Engineer: The target is HTH arsR-type domain-containing protein, from Bacteria: MTDKPLSADELVEALKALANPVRMQIVEWLRDQEGEFAEYEPIADRTEVGVCISHLKAKSGLAQSTVSSYMSTLERAGLVHSTRVGKWTHFKLDEERMKAVADAVSGR
The starting antibody, heavy chain then light chain, each numbered sequentially from its own first residue: VH: QVQLQESGPGLVKPSETLSLTCAVSGYSISKDSGFGWIRQPPGKGLEWIGSILFSEITIYNPSLKSRVTISVDTSKNQFSLKLSSVTAADTAVYYCAGRGRRGGYLGNWGQGTLVTVSS VL: QSVLTQPPSVSAAPGQKVTISCSGSSSNSGLDDVSWYQQLPGTAPKRLIYDSNKRPSGIPDRFSGSKSGTSATLGITGLQTGDEADYYCGTEGSDATVVFGGGTKLEIK

Structure prediction before any mutation:
Amino acid sequence: MTDKPLSADELVEALKALANPVRMQIVEWLRDQEGEFAEYEPIADRTEVGVCISHLKAKSGLAQSTVSSYMSTLERAGLVHSTRVGKWTHFKLDEERMKAVADAVSGR
Amino acid sequence: QVQLQESGPGLVKPSETLSLTCAVSGYSISKDSGFGWIRQPPGKGLEWIGSILFSEITIYNPSLKSRVTISVDTSKNQFSLKLSSVTAADTAVYYCAGRGRRGGYLGNWGQGTLVTVSS
Amino acid sequence: QSVLTQPPSVSAAPGQKVTISCSGSSSNSGLDDVSWYQQLPGTAPKRLIYDSNKRPSGIPDRFSGSKSGTSATLGITGLQTGDEADYYCGTEGSDATVVFGGGTKLEIK
């Protein structure tokens, strides 16, 4: 979405959001949503809106409130974007933001 | 049919480490498999100890977290519990259980094994 | 850690019905999905209900579950003497932790 360098505050918030092994795993699933969510029938075009929260809940086995909290944490950090389709919220990884975080950490 | 069976010493001395294994049959454990350990002191209710979620990620009861390790050995089709620095308060029947999808773990439980912490 | 409150005991006659309540902490979260477990004397717990209102294969439909707000209910109809047991609710707390209620002893009189 943005190609600006991350501010120090933005980088810290992204790192805090990733400092949880379950949230890290969700990010890894979202990198390969076609492969990781193949067993779940999409409700909407995943290339446009990402993965439905109900599929995140089903795949992780986590409670609804835990999934919602984790996705909110990732969204506040700019790592995912949400789109509501009907009654269901979908989440898509911000690949450019992820790259910006990686570049900032490596000093590039 | 998936079956789970706990095993390990029934008596552990105070300050030592309680070590249990759960053997799984009728199902091949993978890195995506989920399991839990639960205990029940005699005459008391159930207390969750910890779980293996997906990708071997572990989550522990905060009250036990400093003393607990749960791990999986896919080559032996087993998962294990270690609880360090035990006291008499750790005397309980210990259960292993499978974690299911959809709010739903602890579907298949083992029969339980009593572990007594005593001198 | 969250607290789940259950009545310590309930009683009913054979053939009747009973409900067992499970109340979550009022500290901001409604209950997530609730599971119910039956523990017959001297045995391991057995799951009766998952996802608040669904029955695993092999569980009779006289067992039912419901959830509203911070409260969940296990219903048992057509009570049989073999239903005399301890019943536990369980749910996921914060950060994928698991919490059980204290258990309810069902006496069939």

Analyst: Every structure here is computed, and every change in binding is a model's score of a predicted interface, not a measurement.

Engineer: The first mutant combines heavy-chain Ile57 to Val, heavy-chain Arg99 to Leu and light-chain Asp95 to Ile. Ile57 packs against target Pro21, Val22 and Gln25; Arg99 hydrogen-bonds to the backbone of Ser60 and Gly61; Asp95 hydrogen-bonds to Tyr70. Is predicted binding preserved?

Analyst: No, it's predicted to fall sharply, so the starting design stays the current lead. The model can't place this mutant reliably, leaving its new contacts unknown. Losing two polar side chains that hydrogen-bond may contribute, but the three mutations can't be separated.

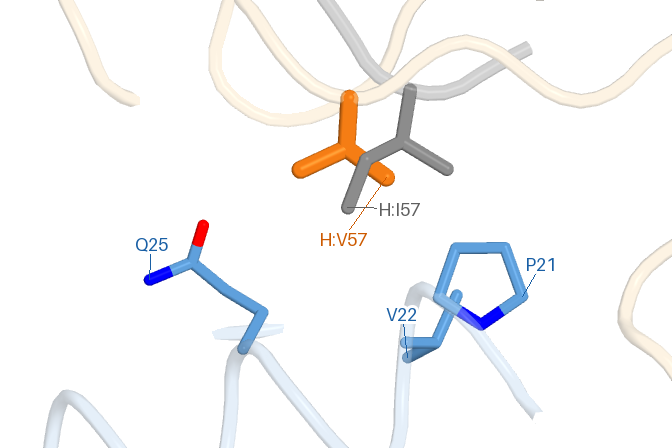
Heavy-chain Ile57 to Val beside target Pro21, Val22 and Gln25, with the old side chain gray, the new one orange and target residues blue. These views use one predicted model apiece and draw its polar contacts as dashes; the text goes by what most predictions agree on, which may be fewer bonds.

Engineer: Next, heavy-chain Ser55 to Ile, heavy-chain Arg99 to Gln and light-chain Asp32 to Leu. Ser55 hydrogen-bonds to Gln25, and Arg99 holds the Ser60 and Gly61 backbone. Asp32 packs on Ala63 and Ser65 and hydrogen-bonds to Ser65, side chain and backbone. True or false: this makes a weaker predicted binder?

Analyst: True, it's predicted to be weaker, and the current lead stays. Ile55 and Leu32 make no lasting contact, and Gln99 only grazes Gly61. Light-chain Asp33 now reaches the Ser65 backbone and Asp51 pairs with Lys57, but Asp95 loses Tyr70. Ile and Leu side chains can't hydrogen-bond, a likely part of the cost.

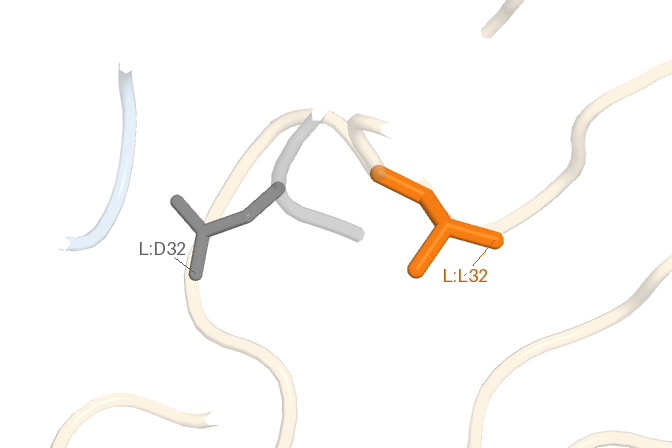
Light-chain Asp32 to Leu, with the old binder laid onto the new pose and no target residue close enough to draw.

Engineer: Can I order heavy-chain Leu53 to Phe without worrying about predicted binding? Leu53 makes only slight contact with Val22 and Leu62.

Analyst: No, a large drop is predicted, and the current lead stays. No trustworthy pose emerges, so the new contacts can't be read. Phe's greater bulk may not fit here.

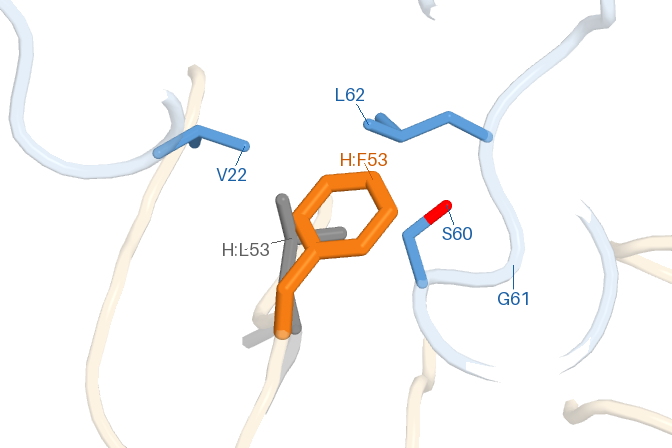
Heavy-chain Leu53 to Phe near target Val22, Ser60, Gly61 and Leu62.

Engineer: I was wondering whether heavy-chain Leu53 to Lys, heavy-chain Ser55 to Arg and light-chain Gly93 to Tyr together make a weaker predicted binder. Leu53 lightly touches Val22 and Leu62, Ser55 hydrogen-bonds to Gln25, and Gly93 brushes Thr66.

Analyst: Yes, a much weaker one by prediction; the current lead stays. The modelled placement is too uncertain to interpret. All three new side chains are larger, so crowding is plausible, though no single mutation can be blamed.

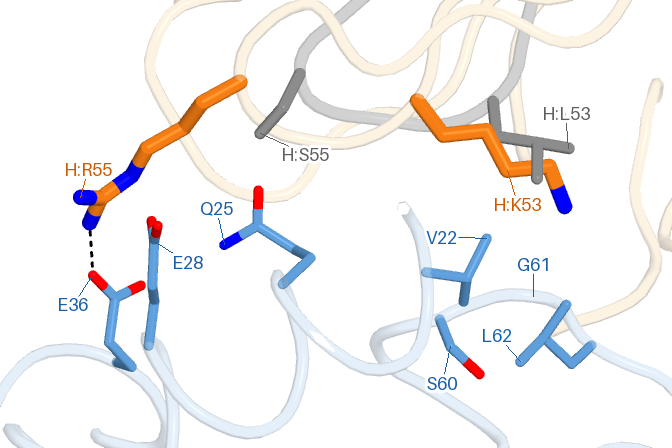
Heavy-chain Leu53 to Lys and Ser55 to Arg near target Val22, Gln25, Glu28, Glu36, Ser60, Gly61 and Leu62.

Engineer: Now heavy-chain Arg101 to Ile, light-chain Glu92 to Gly and light-chain Ala96 to Tyr. Arg101 grazes Ala58. Glu92 packs on Leu62 and Ala63 and hydrogen-bonds to the Ala63 backbone. Ala96 lightly meets Leu62 and Thr66. Is predicted binding preserved?

Analyst: No, it's predicted to be reduced, and the current lead stays. The binder shifts. Tyr96 does pack on Val22, Leu62 and Tyr70 and hydrogen-bonds to Tyr70, while heavy-chain Lys31 pairs with Glu36 and Asp32 with Lys59. But Ile101 and Gly92 hold nothing, and Ile57, Arg99 and Asp95 each lose a contact. The new tyrosine's contacts probably don't repay those losses.

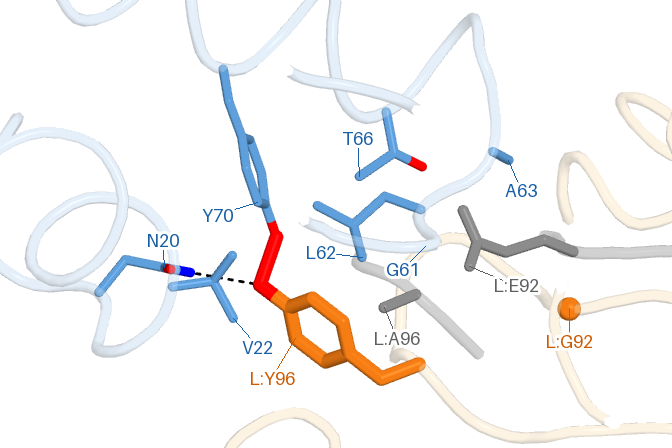
Light-chain Ala96 to Tyr and Glu92 to Gly near target Asn20, Val22, Gly61, Leu62, Ala63, Thr66 and Tyr70.

Engineer: True or false: light-chain Glu92 to Tyr alone makes a weaker predicted binder? Glu92 packs on Leu62 and Ala63 and hydrogen-bonds to the Ala63 backbone.

Analyst: True, weaker by prediction, so the current lead stays. Tyr92 keeps its packing on Ala63 but loses Leu62 and the hydrogen bond. A new salt bridge from heavy-chain Asp32 to Lys59 apparently doesn't compensate.

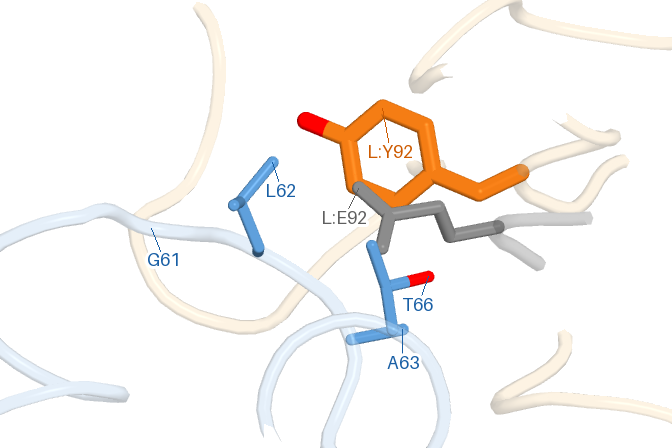
Light-chain Glu92 to Tyr near target Gly61, Leu62, Ala63 and Thr66.

Engineer: Can I order light-chain Asp95 to Leu and expect predicted binding to hold? Asp95 hydrogen-bonds to Tyr70.

Analyst: No, binding is predicted to drop, and the current lead stays. Leu95 just grazes Tyr70, and heavy-chain Ile57 loses its packing on Gln25. Leucine's side chain can't replace the hydrogen bond, which likely matters.

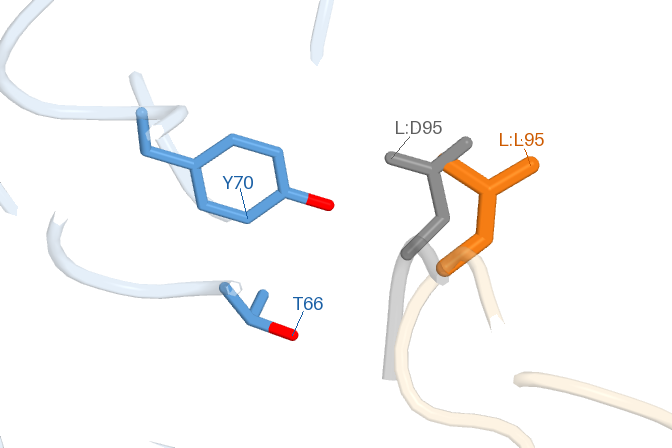
Light-chain Asp95 to Leu near target Thr66 and Tyr70.

Engineer: I was wondering whether heavy-chain Leu53 to Phe, Phe54 to Leu and Arg101 to Gly make a weaker predicted binder. Leu53 lightly touches Val22 and Leu62, Phe54 packs on Val22, Gln25, Trp29 and Ser60, and Arg101 grazes Ala58.

Analyst: Yes, far weaker by prediction; the current lead stays. The model gives no dependable view of the new contacts. Leu53 to Phe alone already carries a large predicted loss, so the effects of the other two stay hidden.

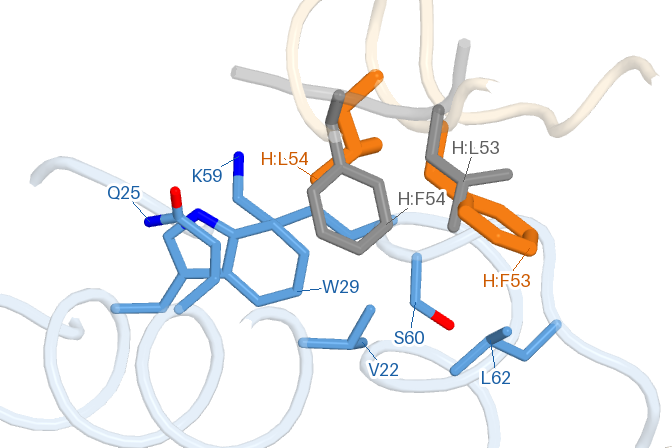
Heavy-chain Phe54 to Leu and Leu53 to Phe near target Val22, Gln25, Trp29, Lys59, Ser60 and Leu62.

Engineer: Is predicted binding preserved with light-chain Ser94 to Glu? Ser94 has no stable contact with the target.

Analyst: Preserved and improved, by prediction, so this mutant becomes the current lead. Glu94 makes no stable contact either, so the contacts don't explain the gain.

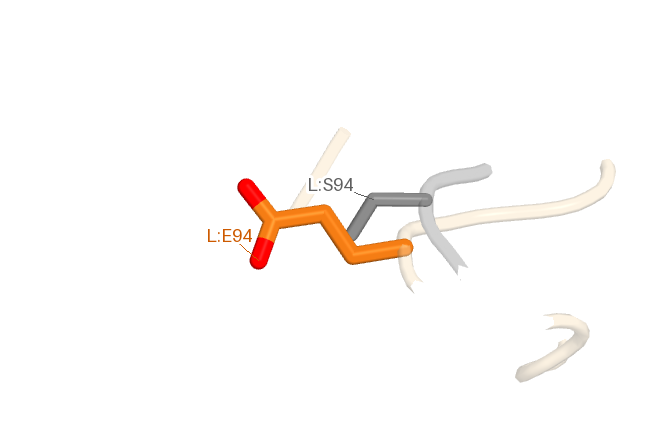
Light-chain Ser94 to Glu, with no target residue close enough to draw.

Engineer: On that lead, true or false: light-chain Asp32 to Leu makes a weaker predicted binder? Asp32 packs on Ala63 and hydrogen-bonds to Ser65, side chain and backbone.

Analyst: True, it's predicted to be weaker; the Glu94 design remains the current lead. Leu32 holds nothing. Light-chain Asp33 picks up the Ser65 backbone and Asp51 pairs with Lys57, but heavy-chain Ser55 loses Gln25 and light-chain Asp95 loses Tyr70. Swapping a charged, hydrogen-bonding side chain for a greasy one is the likely problem.

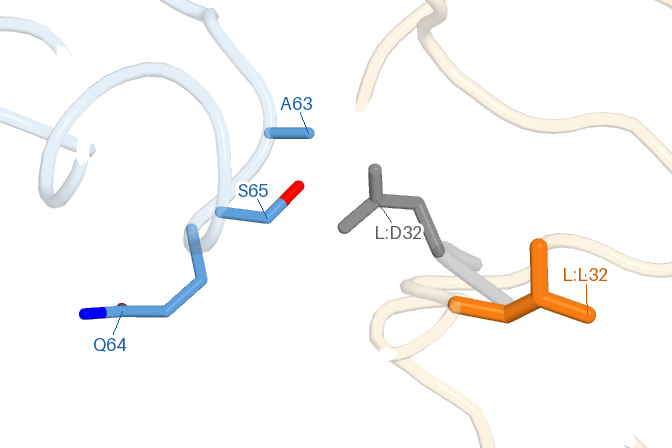
Light-chain Asp32 to Leu near target Ala63, Gln64 and Ser65.

Engineer: Can I order heavy-chain Ser30 to Asn, Arg101 to Gly and Arg102 to Asp without fearing a predicted loss? Arg101 grazes Ala58 and Gly61; Ser30 and Arg102 have no stable contact.

Analyst: Yes, binding is predicted to improve, and this mutant becomes the current lead. None of the new residues makes a stable contact, but the binder shifts. Heavy-chain Lys31 pairs with Glu36, though it also sits near the like-charged Lys59, and Asp32 pairs with Lys59. Light-chain Asp32 gives up Ala63 and Ser65. The new charge pairs may help, but the three mutations share any credit.

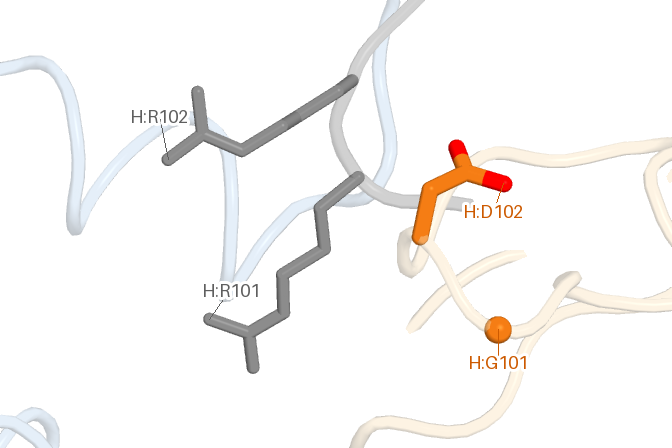
Heavy-chain Arg101 to Gly and Arg102 to Asp, with the old binder laid onto the new pose and no target residue close enough to draw.

Engineer: I was wondering whether heavy-chain Tyr105 to Ser makes this lead a weaker predicted binder. Tyr105 packs on Ser60, Gly61 and Leu62, hydrogen-bonds to the Ser60 backbone, and shares a backbone-to-backbone hydrogen bond with Gly61.

Analyst: Yes, weaker by prediction; the current lead stays. Ser105 keeps no stable contact, and the pose moves. Neighboring Gly104 bonds to the Gly61 backbone and light-chain Asp95 to Tyr70, but heavy-chain Phe54 loses Val22 and Arg99 loses the Ala58 and Lys59 backbone. Serine is probably too small to replace the tyrosine's packing.

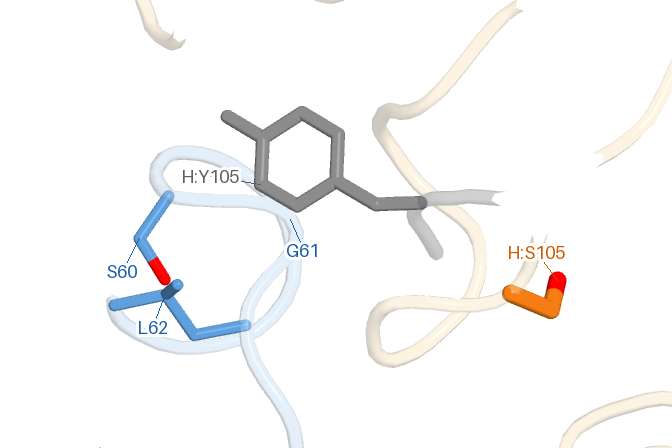
Heavy-chain Tyr105 to Ser near target Ser60, Gly61 and Leu62.

Engineer: Is predicted binding preserved with heavy-chain Leu53 to Glu? Leu53 now lightly touches Val22 only.

Analyst: No, it's predicted to fall steeply, and the current lead stays. The modelled pose is too doubtful to show what Glu53 meets. A negative charge beside greasy Val22 is a plausible mismatch.

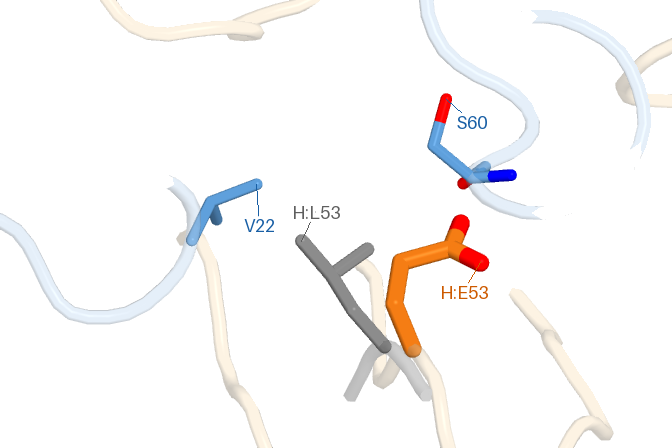
Heavy-chain Leu53 to Glu near target Val22 and Ser60.

Engineer: True or false: heavy-chain Ile57 to Ser makes a weaker predicted binder? Ile57 packs on Pro21, Val22 and Gln25.

Analyst: True, much weaker by prediction, so the current lead stays. Again the model isn't sure where the binder sits. Serine is smaller and polar, so it likely gives up greasy packing.

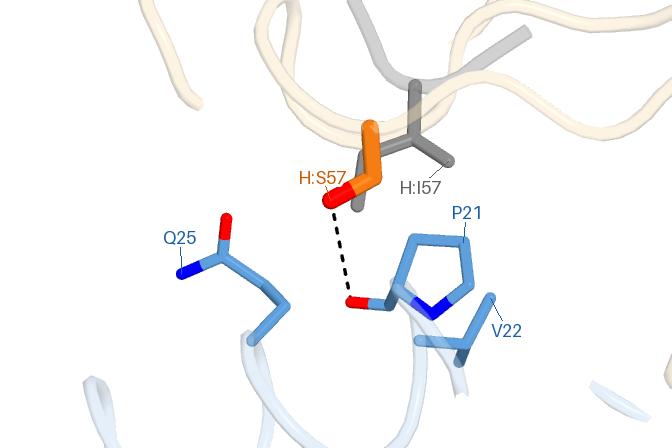
Heavy-chain Ile57 to Ser near target Pro21, Val22 and Gln25.

Engineer: Can I order light-chain Asp95 to Tyr without a predicted loss? In this lead, Asp95 hydrogen-bonds to Asn20.

Analyst: No, a large drop is predicted, and the current lead stays. Tyr95 packs on Asn20, and its backbone hydrogen-bonds to Tyr70. Meanwhile heavy-chain Arg99 loses the Ala58 backbone, and Tyr105 loses the Ser60 backbone and its packing on Gly61. The bulkier ring may disturb the fit of the heavy chain.

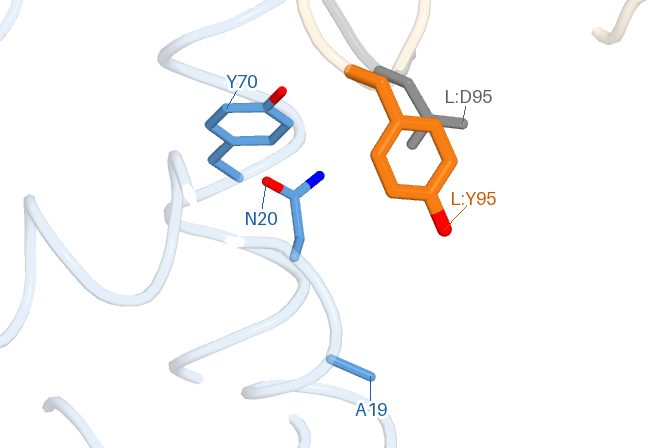
Light-chain Asp95 to Tyr near target Ala19, Asn20 and Tyr70.

Engineer: I was wondering whether heavy-chain Asp32 to Asn, Phe54 to Leu and Tyr105 to Trp make a weaker predicted binder. Asp32 pairs with Lys59 but sits near like-charged Glu36 and Glu39. Phe54 packs on Val22, Gln25, Trp29 and Ser60. Tyr105 packs on Ser60, Gly61 and Leu62 and hydrogen-bonds to the Ser60 and Gly61 backbone.

Analyst: Yes, far weaker by prediction; the current lead stays. The new contacts can't be trusted. Neutral Asn32 can't form a salt bridge with Lys59, a possible factor, but the three mutations remain entangled.

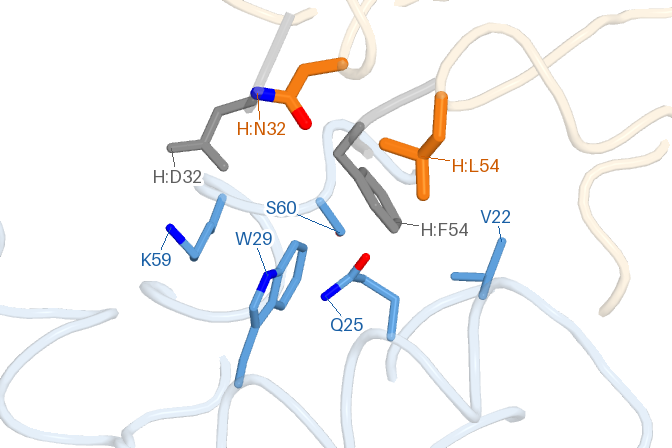
Heavy-chain Phe54 to Leu and Asp32 to Asn near target Val22, Gln25, Trp29, Lys59 and Ser60.

Engineer: Is predicted binding preserved with light-chain Asp33 to Leu, Asp51 to Ala and Glu92 to Thr? Asp33 packs on Ser65 and hydrogen-bonds to it through both side chain and backbone. Asp51 pairs with Lys57, packs on Gln64 and hydrogen-bonds to its backbone. Glu92 packs on Leu62 and Ala63 and hydrogen-bonds to Thr66 and the Ala63 backbone.

Analyst: No, it's predicted to be greatly reduced, and the current lead stays. The pose is unreliable. Removing three negative charges, one of them paired with Lys57, likely hurts, though their shares are unknown.

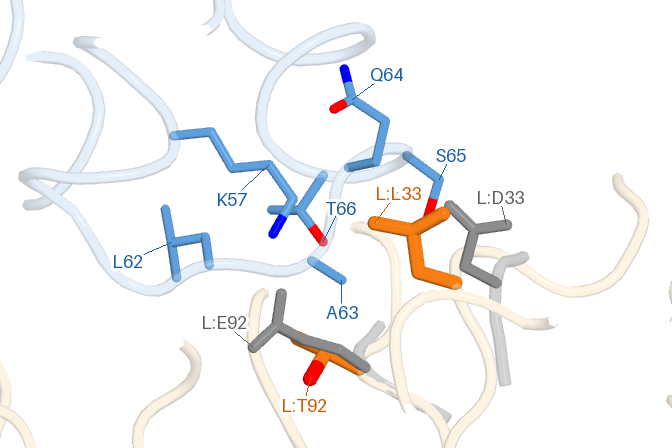
Light-chain Asp33 to Leu and Glu92 to Thr, with the mutant laid onto the earlier design's pose near target Lys57, Leu62, Ala63, Gln64, Ser65 and Thr66.

Engineer: Which design finishes best?

Analyst: The current lead, with light-chain Glu94 and heavy-chain Asn30, Gly101 and Asp102. It's predicted to bind far better than the start, with moderate confidence in its interface: VH: QVQLQESGPGLVKPSETLSLTCAVSGYSINKDSGFGWIRQPPGKGLEWIGSILFSEITIYNPSLKSRVTISVDTSKNQFSLKLSSVTAADTAVYYCAGRGGDGGYLGNWGQGTLVTVSS VL: QSVLTQPPSVSAAPGQKVTISCSGSSSNSGLDDVSWYQQLPGTAPKRLIYDSNKRPSGIPDRFSGSKSGTSATLGITGLQTGDEADYYCGTEGEDATVVFGGGTKLEIK

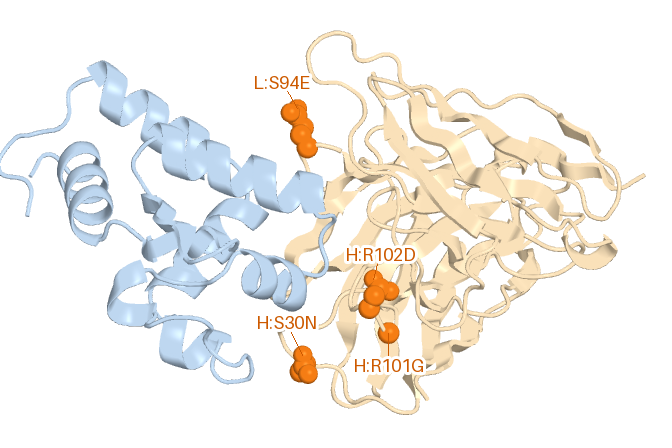
The whole final complex, with the target pale blue, the binder pale orange and the side chains that differ from the start as orange spheres.

Engineer: What does this target want from a binder?

Analyst: The predictions favor a greasy heavy-chain patch against Pro21, Val22, Gln25 and Trp29. Keep Ile57, and keep Leu53 despite its light contact: Phe or Glu there alone brings a large predicted loss. Phe54 packs well, but its replacement is tested only in combinations. Tyr105 suits the Ser60 to Leu62 stretch; Ser is worse, and Trp isn't isolated.

Around that patch, they favor polar and charged partners. Heavy-chain Ser55 and Arg99 hydrogen-bond to the target, though neither is tested alone. Heavy-chain Lys31 and Asp32 can pair with Glu36 and Lys59, despite like charges nearby.

On the light chain, keep Glu92 for Leu62, Ala63 and Thr66, and a small acid at 95: Leu and Tyr both lose there. Asp33 and Asp51 engage Ser65, Gln64 and Lys57, but are changed only together. Asp32 matters in the earlier pose; its role in the final one is untested. Glu94 helps by prediction, for reasons the contacts leave open. Above all, avoid trading these acids for greasy side chains, or putting charge or extra bulk at heavy-chain 53.